The target is the large ribosomal subunit protein bL21 from Pectobacterium carotovorum subsp. carotovorum.

Target sequence: MYAVFQSGGKQHRVSEGQTVRLEKLDIATGEAVEFDQVLMVANGEEIKIGVPFVDGGKIKAEVVAHGRGEKVKIVKFRRRKHYRKQAGHRQWFTDVKITGISA

Starting binder sequence: GEEELARLKRKYRKLQRKIKRAIKKAKSTKAIKKAVSKYYTKFIKEQGLLEALEEDNPDLFFDFLEAVTKFSNELLKKR

Folding the sequences together gives this model.
Amino acid sequence: MYAVFQSGGKQHRVSEGQTVRLEKLDIATGEAVEFDQVLMVANGEEIKIGVPFVDGGKIKAEVVAHGRGEKVKIVKFRRRKHYRKQAGHRQWFTDVKITGISA
Amino acid sequence: GEEELARLKRKYRKLQRKIKRAIKKAKSTKAIKKAVSKYYTKFIKEQGLLEALEEDNPDLFFDFLEAVTKFSNELLKKR
Repeated sequence: MYAVFQSGGKQHRVSEGQTVRLEKLDIATGEAVEFDQVLMVANGEEIKIGVPFVDGGKIKAEVVAHGRGEKVKIVKFRRRKHYRKQAGHRQWFTDVKITGISA
Repeated sequence: GEEELARLKRKYRKLQRKIKRAIKKAKSTKAIKKAVSKYYTKFIKEQGLLEALEEDNPDLFFDFLEAVTKFSNELLKKR
């Protein structure tokens, strides 16, 4: 049994017991969180597909960590100087452990 | 490849037209959602999209979900 849900503008395929890295959530480590933007639930050959979200669809999870990802290099060209300035951009993330899938 | 993707996109556009016709006289959001979900489920099975998600090309299924999310919102907005 697995589901696809949307968080942070991204889709995540998950099963119970899985840890998944999401865009930052403002929820403390150890706290429970529920996601209701469930796009699909699959249980064997039986599927439920949302319009756009599955009615009664819920993903239950627990926040296990927050962190900051690797820098993404952004190249800026400076016309008055003969070298490039690179600006690092780091994205904050939240890791959650999936504790339940229901629909 | 690219030809299979183009064929899938053509079939998806046909799906959209079929759905629009099927819900034209629907009176409630609940009736619309039930009908649309059945069309999506049939399409997913006919085109082998679950197999893509599980093994071969999960991005194909994610692209499909993004498209149907937009379409679902459009269908519900005009009602």

All structures here are predicted, and every binding outcome is computed from them rather than measured.

What does L76W, in helix 4 of the starting binder, do?

Result: Predicted affinity falls, and the starting design remains the baseline. L76 only grazes target V51 and P52, whereas tryptophan rests against V51 and hydrogen-bonds to its backbone. However, binder K33 and Y40 lose their packing on V51, and binder L53 leaves target M40. The large ring may win its contacts at the expense of existing ones.

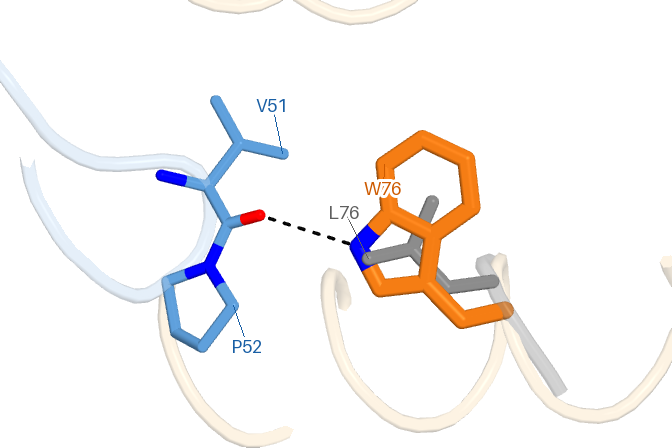
L76W beside target V51 and P52, with the old side chain in gray, the new one in orange and target residues in blue. Here and below, any dashes link polar atoms that lie close in one sampled model; the discussion ignores those that don't recur across predictions.

How does S72P, also in helix 4, fare?

Result: The predicted effect is strongly negative, and the mutation is dropped. Serine sits against target V51 and P52, but with proline the binder cannot be placed reliably. Proline lacks a backbone NH and may distort the helix where it meets this target loop.

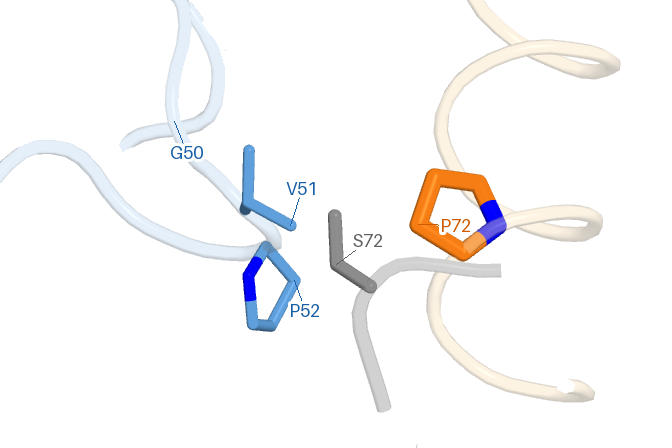
S72P with target G50, V51 and P52.

What about S72L at the same position?

Result: The modelled interaction gets much weaker, so serine stays. Again no reliable complex emerges. Leucine suits helices, so helix distortion is an unlikely explanation here, and the space beside target V51 and P52 may simply be too tight.

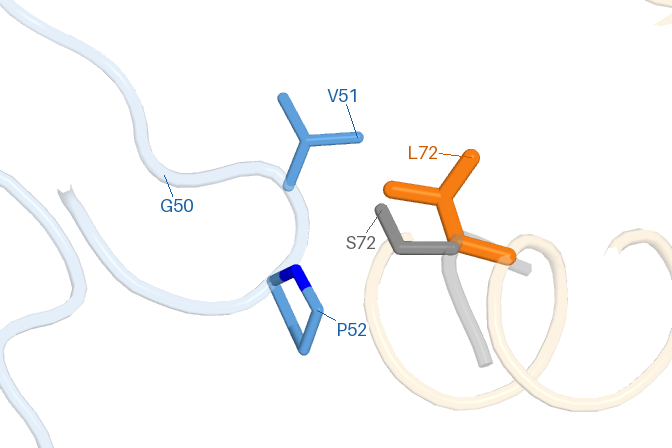
S72L with target G50, V51 and P52.

What happens with S37A/K45R in helix 2 together with L50R in helix 3?

Result: Predicted affinity rises, and this candidate becomes the baseline. A37 gives up serine's hydrogen bond to the backbone of target I49, while R45, like the lysine before it, only brushes the target. R50 trades leucine's packing on target M40 for a hydrogen bond to the backbone of target G44, and still lies against I47. Binder T41 and I44 lose their packing on that isoleucine. Arginine's long, polar-tipped side chain plausibly suits this strand and loop, but the gain belongs to the three mutations together.

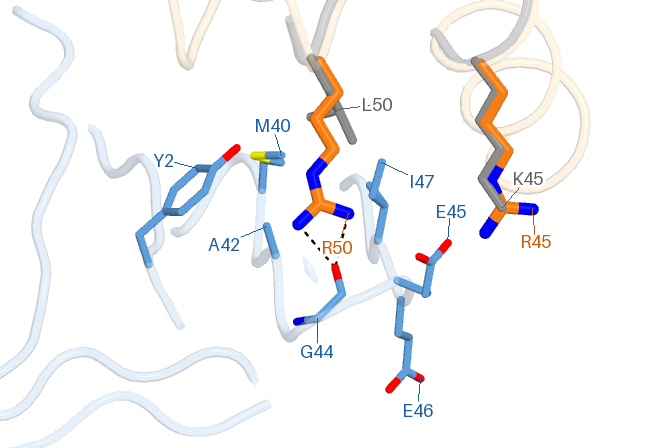
L50R and K45R with target Y2, M40, A42, G44, E45, E46 and I47.

How does F61L, in helix 4, compare with this baseline?

Result: Predicted affinity is essentially unchanged, and the mutation is not kept. Leucine packs against target M40 as phenylalanine does. Binder L65 also reaches M40, while binder E54 loses its contacts with target Y2. An aromatic ring seems dispensable at position 61.

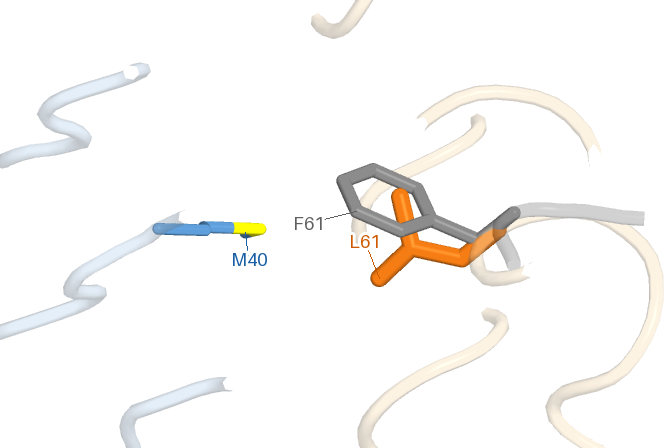
F61L with target M40.

What if that mutation is part of E54K/F61L/N73Y, spanning helices 3 and 4?

Result: The modelled interaction gets weaker, and the baseline stands. L61 touches target V4, R13 and M40, and Y73 settles against target P52, which asparagine only skims. K54, though, loses glutamate's hydrogen bond and packing with target Y2. Binder L53 loses Y2 and its backbone hydrogen bond to target R13, and the salt bridge from binder K33 to target D55 breaks. Since F61L alone is neutral, the other mutations are the likelier causes, perhaps through charge reversal near R13.

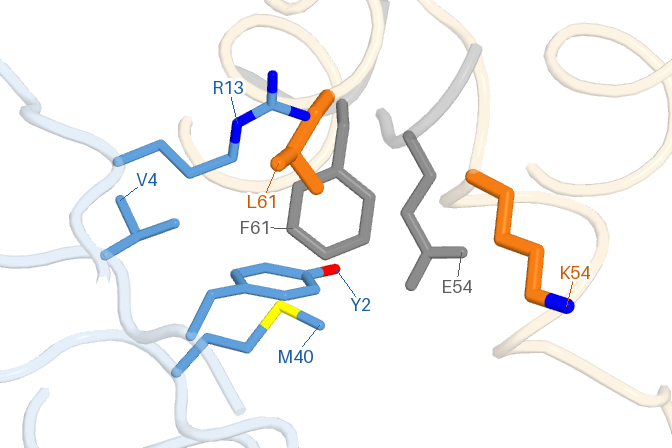
F61L and E54K with target Y2, V4, R13 and M40.

What is the effect of R50L/F61M/L65T, in the same two helices?

Result: Predicted affinity falls sharply, and all three are discarded. L50 lies against target E45, without arginine's G44 hydrogen bond or I47 packing. M61 extends from target M40 to V4 and R13. T65 keeps target V4 and hydrogen-bonds to Q11, but loses leucine's contact with L39. Binder K33 also loses its salt bridge. Removing a polar anchor while shrinking a hydrophobic side chain could explain the drop, though the effects cannot be separated.

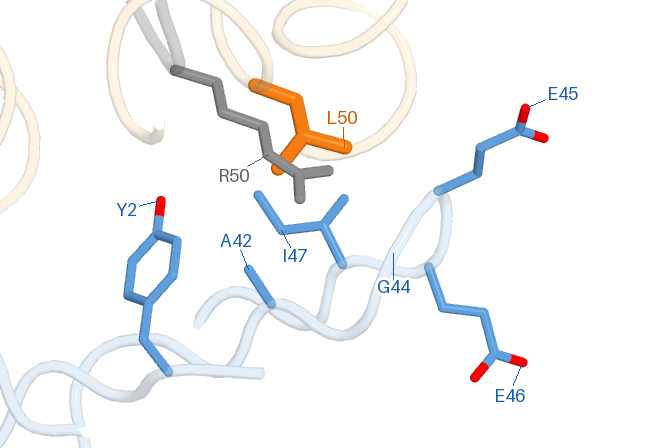
R50L with target Y2, A42, G44, E45, E46 and I47.

How does S72V, in helix 4, perform?

Result: The predicted effect is strongly negative, so S72 remains. Valine keeps serine's contact with target V51 but not P52. Binder Y40 leaves V51, the K33 salt bridge breaks, and binder F62 loses its backbone hydrogen bond to target Q11. All three replacements are bulkier than serine and lack its hydroxyl, suggesting that small size, polarity or both matter here.

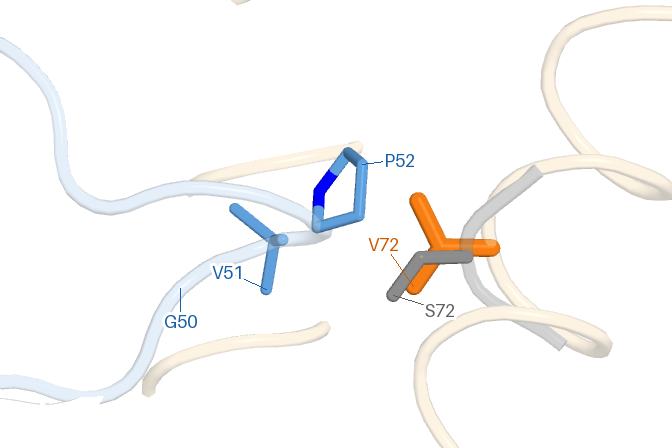
S72V with target G50, V51 and P52.

What does P58L do in the loop between binder helices 3 and 4?

Result: The modelled interaction weakens, and proline is retained. P58 makes no lasting target contact in this baseline, whereas leucine lies against target R13, and binder D56 gains a salt bridge to that arginine. These added contacts do not explain the loss. Proline's rigidity may help shape the loop.

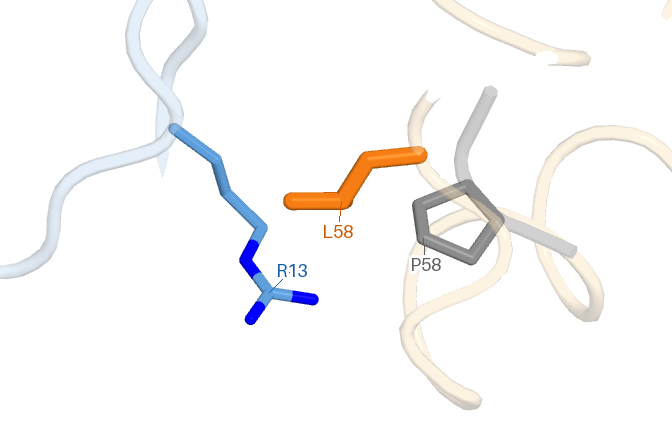
P58L with target R13.

What follows from E54L, in helix 3?

Result: Predicted affinity falls, leaving the baseline in place. Glutamate packs and hydrogen-bonds with target Y2, but leucine only skims Y2 and G44. Neighboring binder L53 loses its hold on target R13, and the K33 salt bridge goes too. As with the candidate containing E54K, this suggests that glutamate helps seat the helix near Y2 and the positively charged R13.

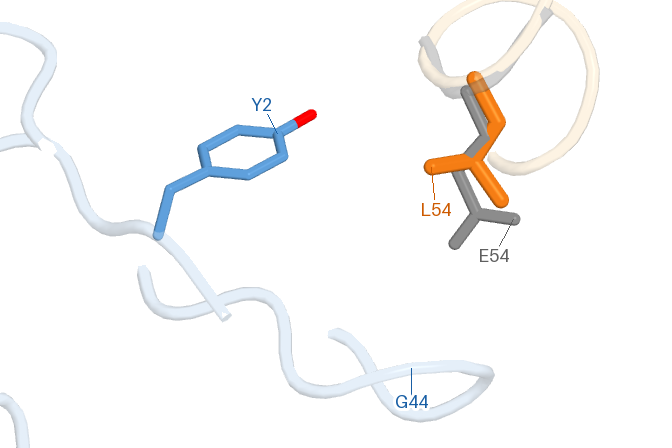
E54L with target Y2 and G44, the old binder overlaid on the new pose.

How does R50V, also in helix 3, turn out?

Result: The predicted effect is negative, and arginine stays. Valine preserves the packing on target I47 but cannot hydrogen-bond to G44. A new bond from binder R45 to the backbone of target E45 apparently does not compensate. This single mutation supports the idea that arginine's reach and polar tip contribute at position 50.

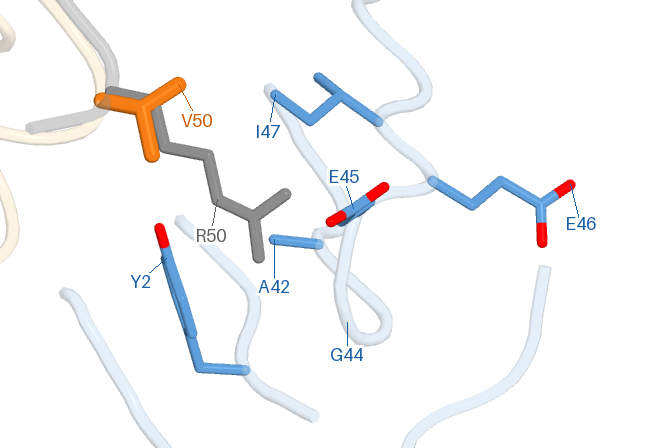
R50V with target Y2, A42, G44, E45, E46 and I47.

What about A37S/E54D/E66P, in helices 2, 3 and 4 respectively?

Result: The modelled interaction gets far weaker, and none is carried forward. In the baseline, A37 lightly touches target I49 and V51, E54 engages Y2, and E66 grazes Q11. The candidate has no reliable bound structure to compare. A proline within helix 4 is a plausible cause, and the shorter aspartate might not reach Y2, but neither is tested alone.

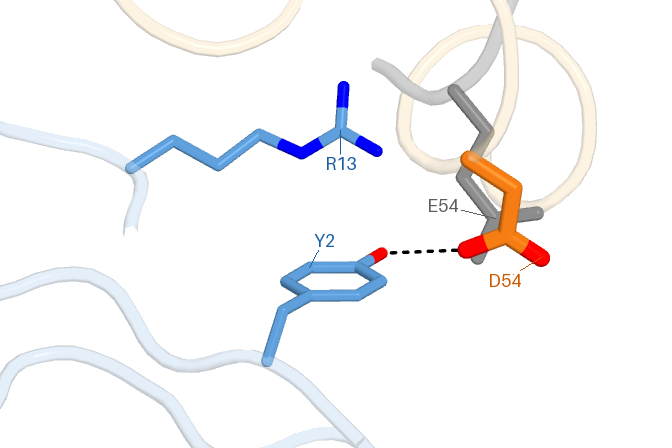
E54D with target Y2 and R13.

What comes of Y12F/T41V/F61L, in helices 1, 2 and 4 respectively?

Result: Predicted affinity rises, making this the new baseline. Position 12 stays off the interface, and L61 keeps the contact with target M40. V41 packs against target I47, which threonine only brushes. Binder R45 gains I47 and a hydrogen bond to the backbone of target E45, and binder E55 forms a backbone hydrogen bond with target R13, although E54 loses its bond to Y2. Swapping threonine's hydroxyl for a methyl should suit this hydrophobic strand, but no candidate isolates T41V.

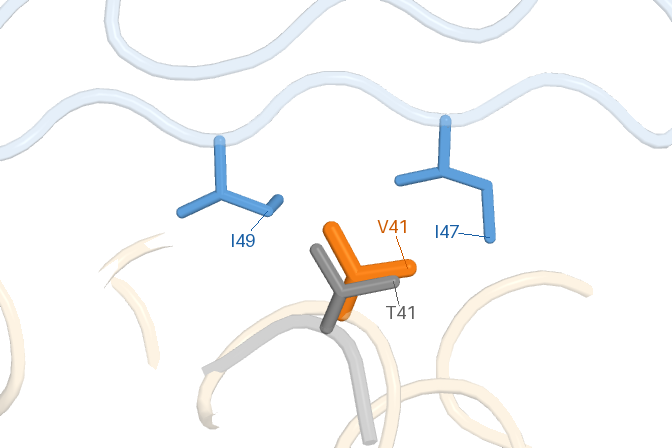
T41V with target I47 and I49.

How does A31E, in helix 2, affect the design?

Result: The predicted effect is neutral, and alanine is kept. Neither side chain makes a lasting target contact, which probably explains why the added charge matters little. Binder I44 picks up target I47 without an evident benefit.

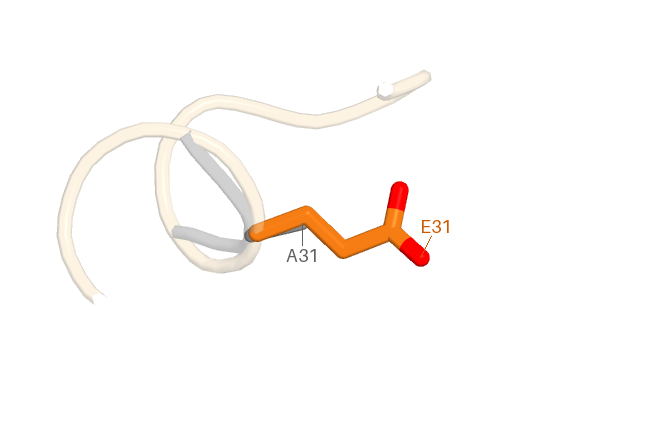
A31E, with no target residue close enough to be drawn.

What happens with L53E, in helix 3?

Result: The modelled interaction stays about as strong, so the baseline is unchanged. Leucine packs against target Y2, R13 and M40, with a backbone hydrogen bond to R13. Glutamate touches only R13, forming a salt bridge, while binder E54 and E55 lose their contacts with Y2 and R13 respectively. The charge pairing may roughly offset these losses.

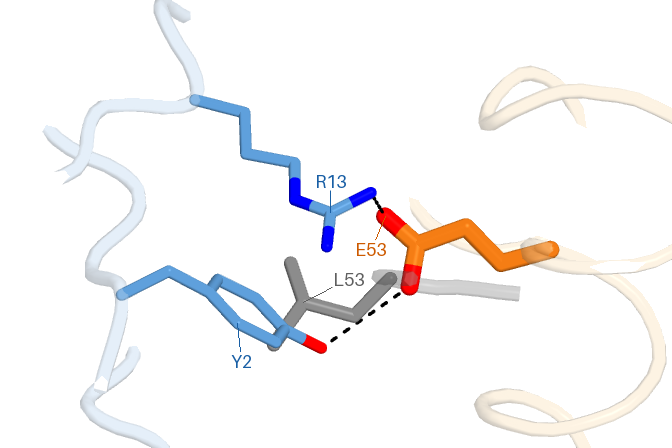
L53E with target Y2 and R13, the old binder overlaid on the new pose.

What does I44F, in helix 2, do?

Result: The modelled interaction gets stronger, and this candidate becomes the baseline. Isoleucine touches target M40 and I49, and phenylalanine spans both plus I47. Binder F64 also reaches I49, while binder R45 and R50 give up their packing on I47. The broad ring probably covers this hydrophobic patch more fully.

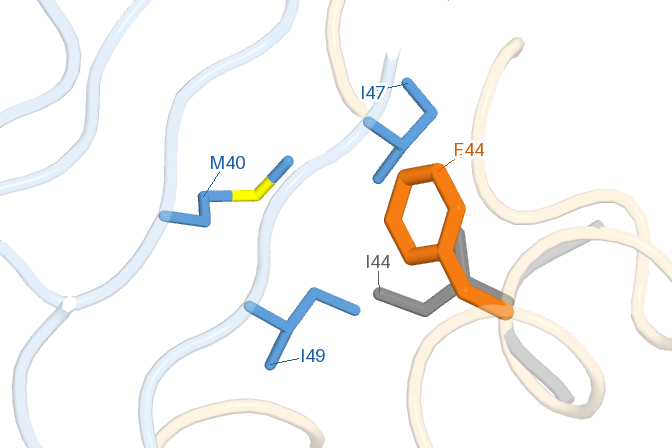
I44F with target M40, I47 and I49.

That candidate is the best overall, with predicted affinity far above the start and a confidently modelled interface. It carries Y12F/S37A/T41V/I44F/K45R/L50R/F61L.

Final binder sequence: GEEELARLKRKFRKLQRKIKRAIKKAKSTKAIKKAVAKYYVKFFREQGLREALEEDNPDLLFDFLEAVTKFSNELLKKR

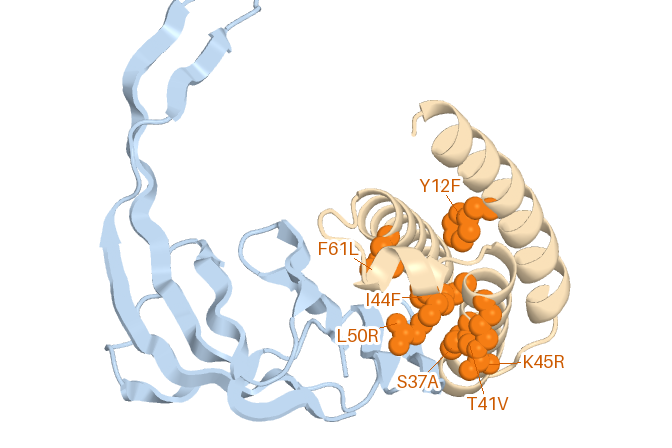
The final complex, with the target in pale blue, the binder in pale orange and side chains that differ from the start as orange spheres.

For this target, the predictions favor hydrophobic coverage of its strands. Binder Y40, V41, F44 and F64 cover the patch around target I47 and I49, with phenylalanine preferred to isoleucine at 44. Binder L61, F62 and L65 cover target V4, L39 and M40, and either leucine or phenylalanine serves at 61. Binder K33, V36, Y40, T69 and S72 meet the target loop at V51 and P52, where serine is strongly preferred at 72.

Around this core, the models favor long polar side chains: R45 and R50 bond to the backbone of target E45 and G44, and E54 lies against target Y2. Binder L53, E55 and F62 add backbone hydrogen bonds with target R13 and Q11, and position 53 also tolerates glutamate. The predictions argue against bulkier residues at 72, tryptophan at 76, proline within helix 4, short hydrophobic side chains at 50, and replacing E54 or P58, even when a mutation adds a contact of its own.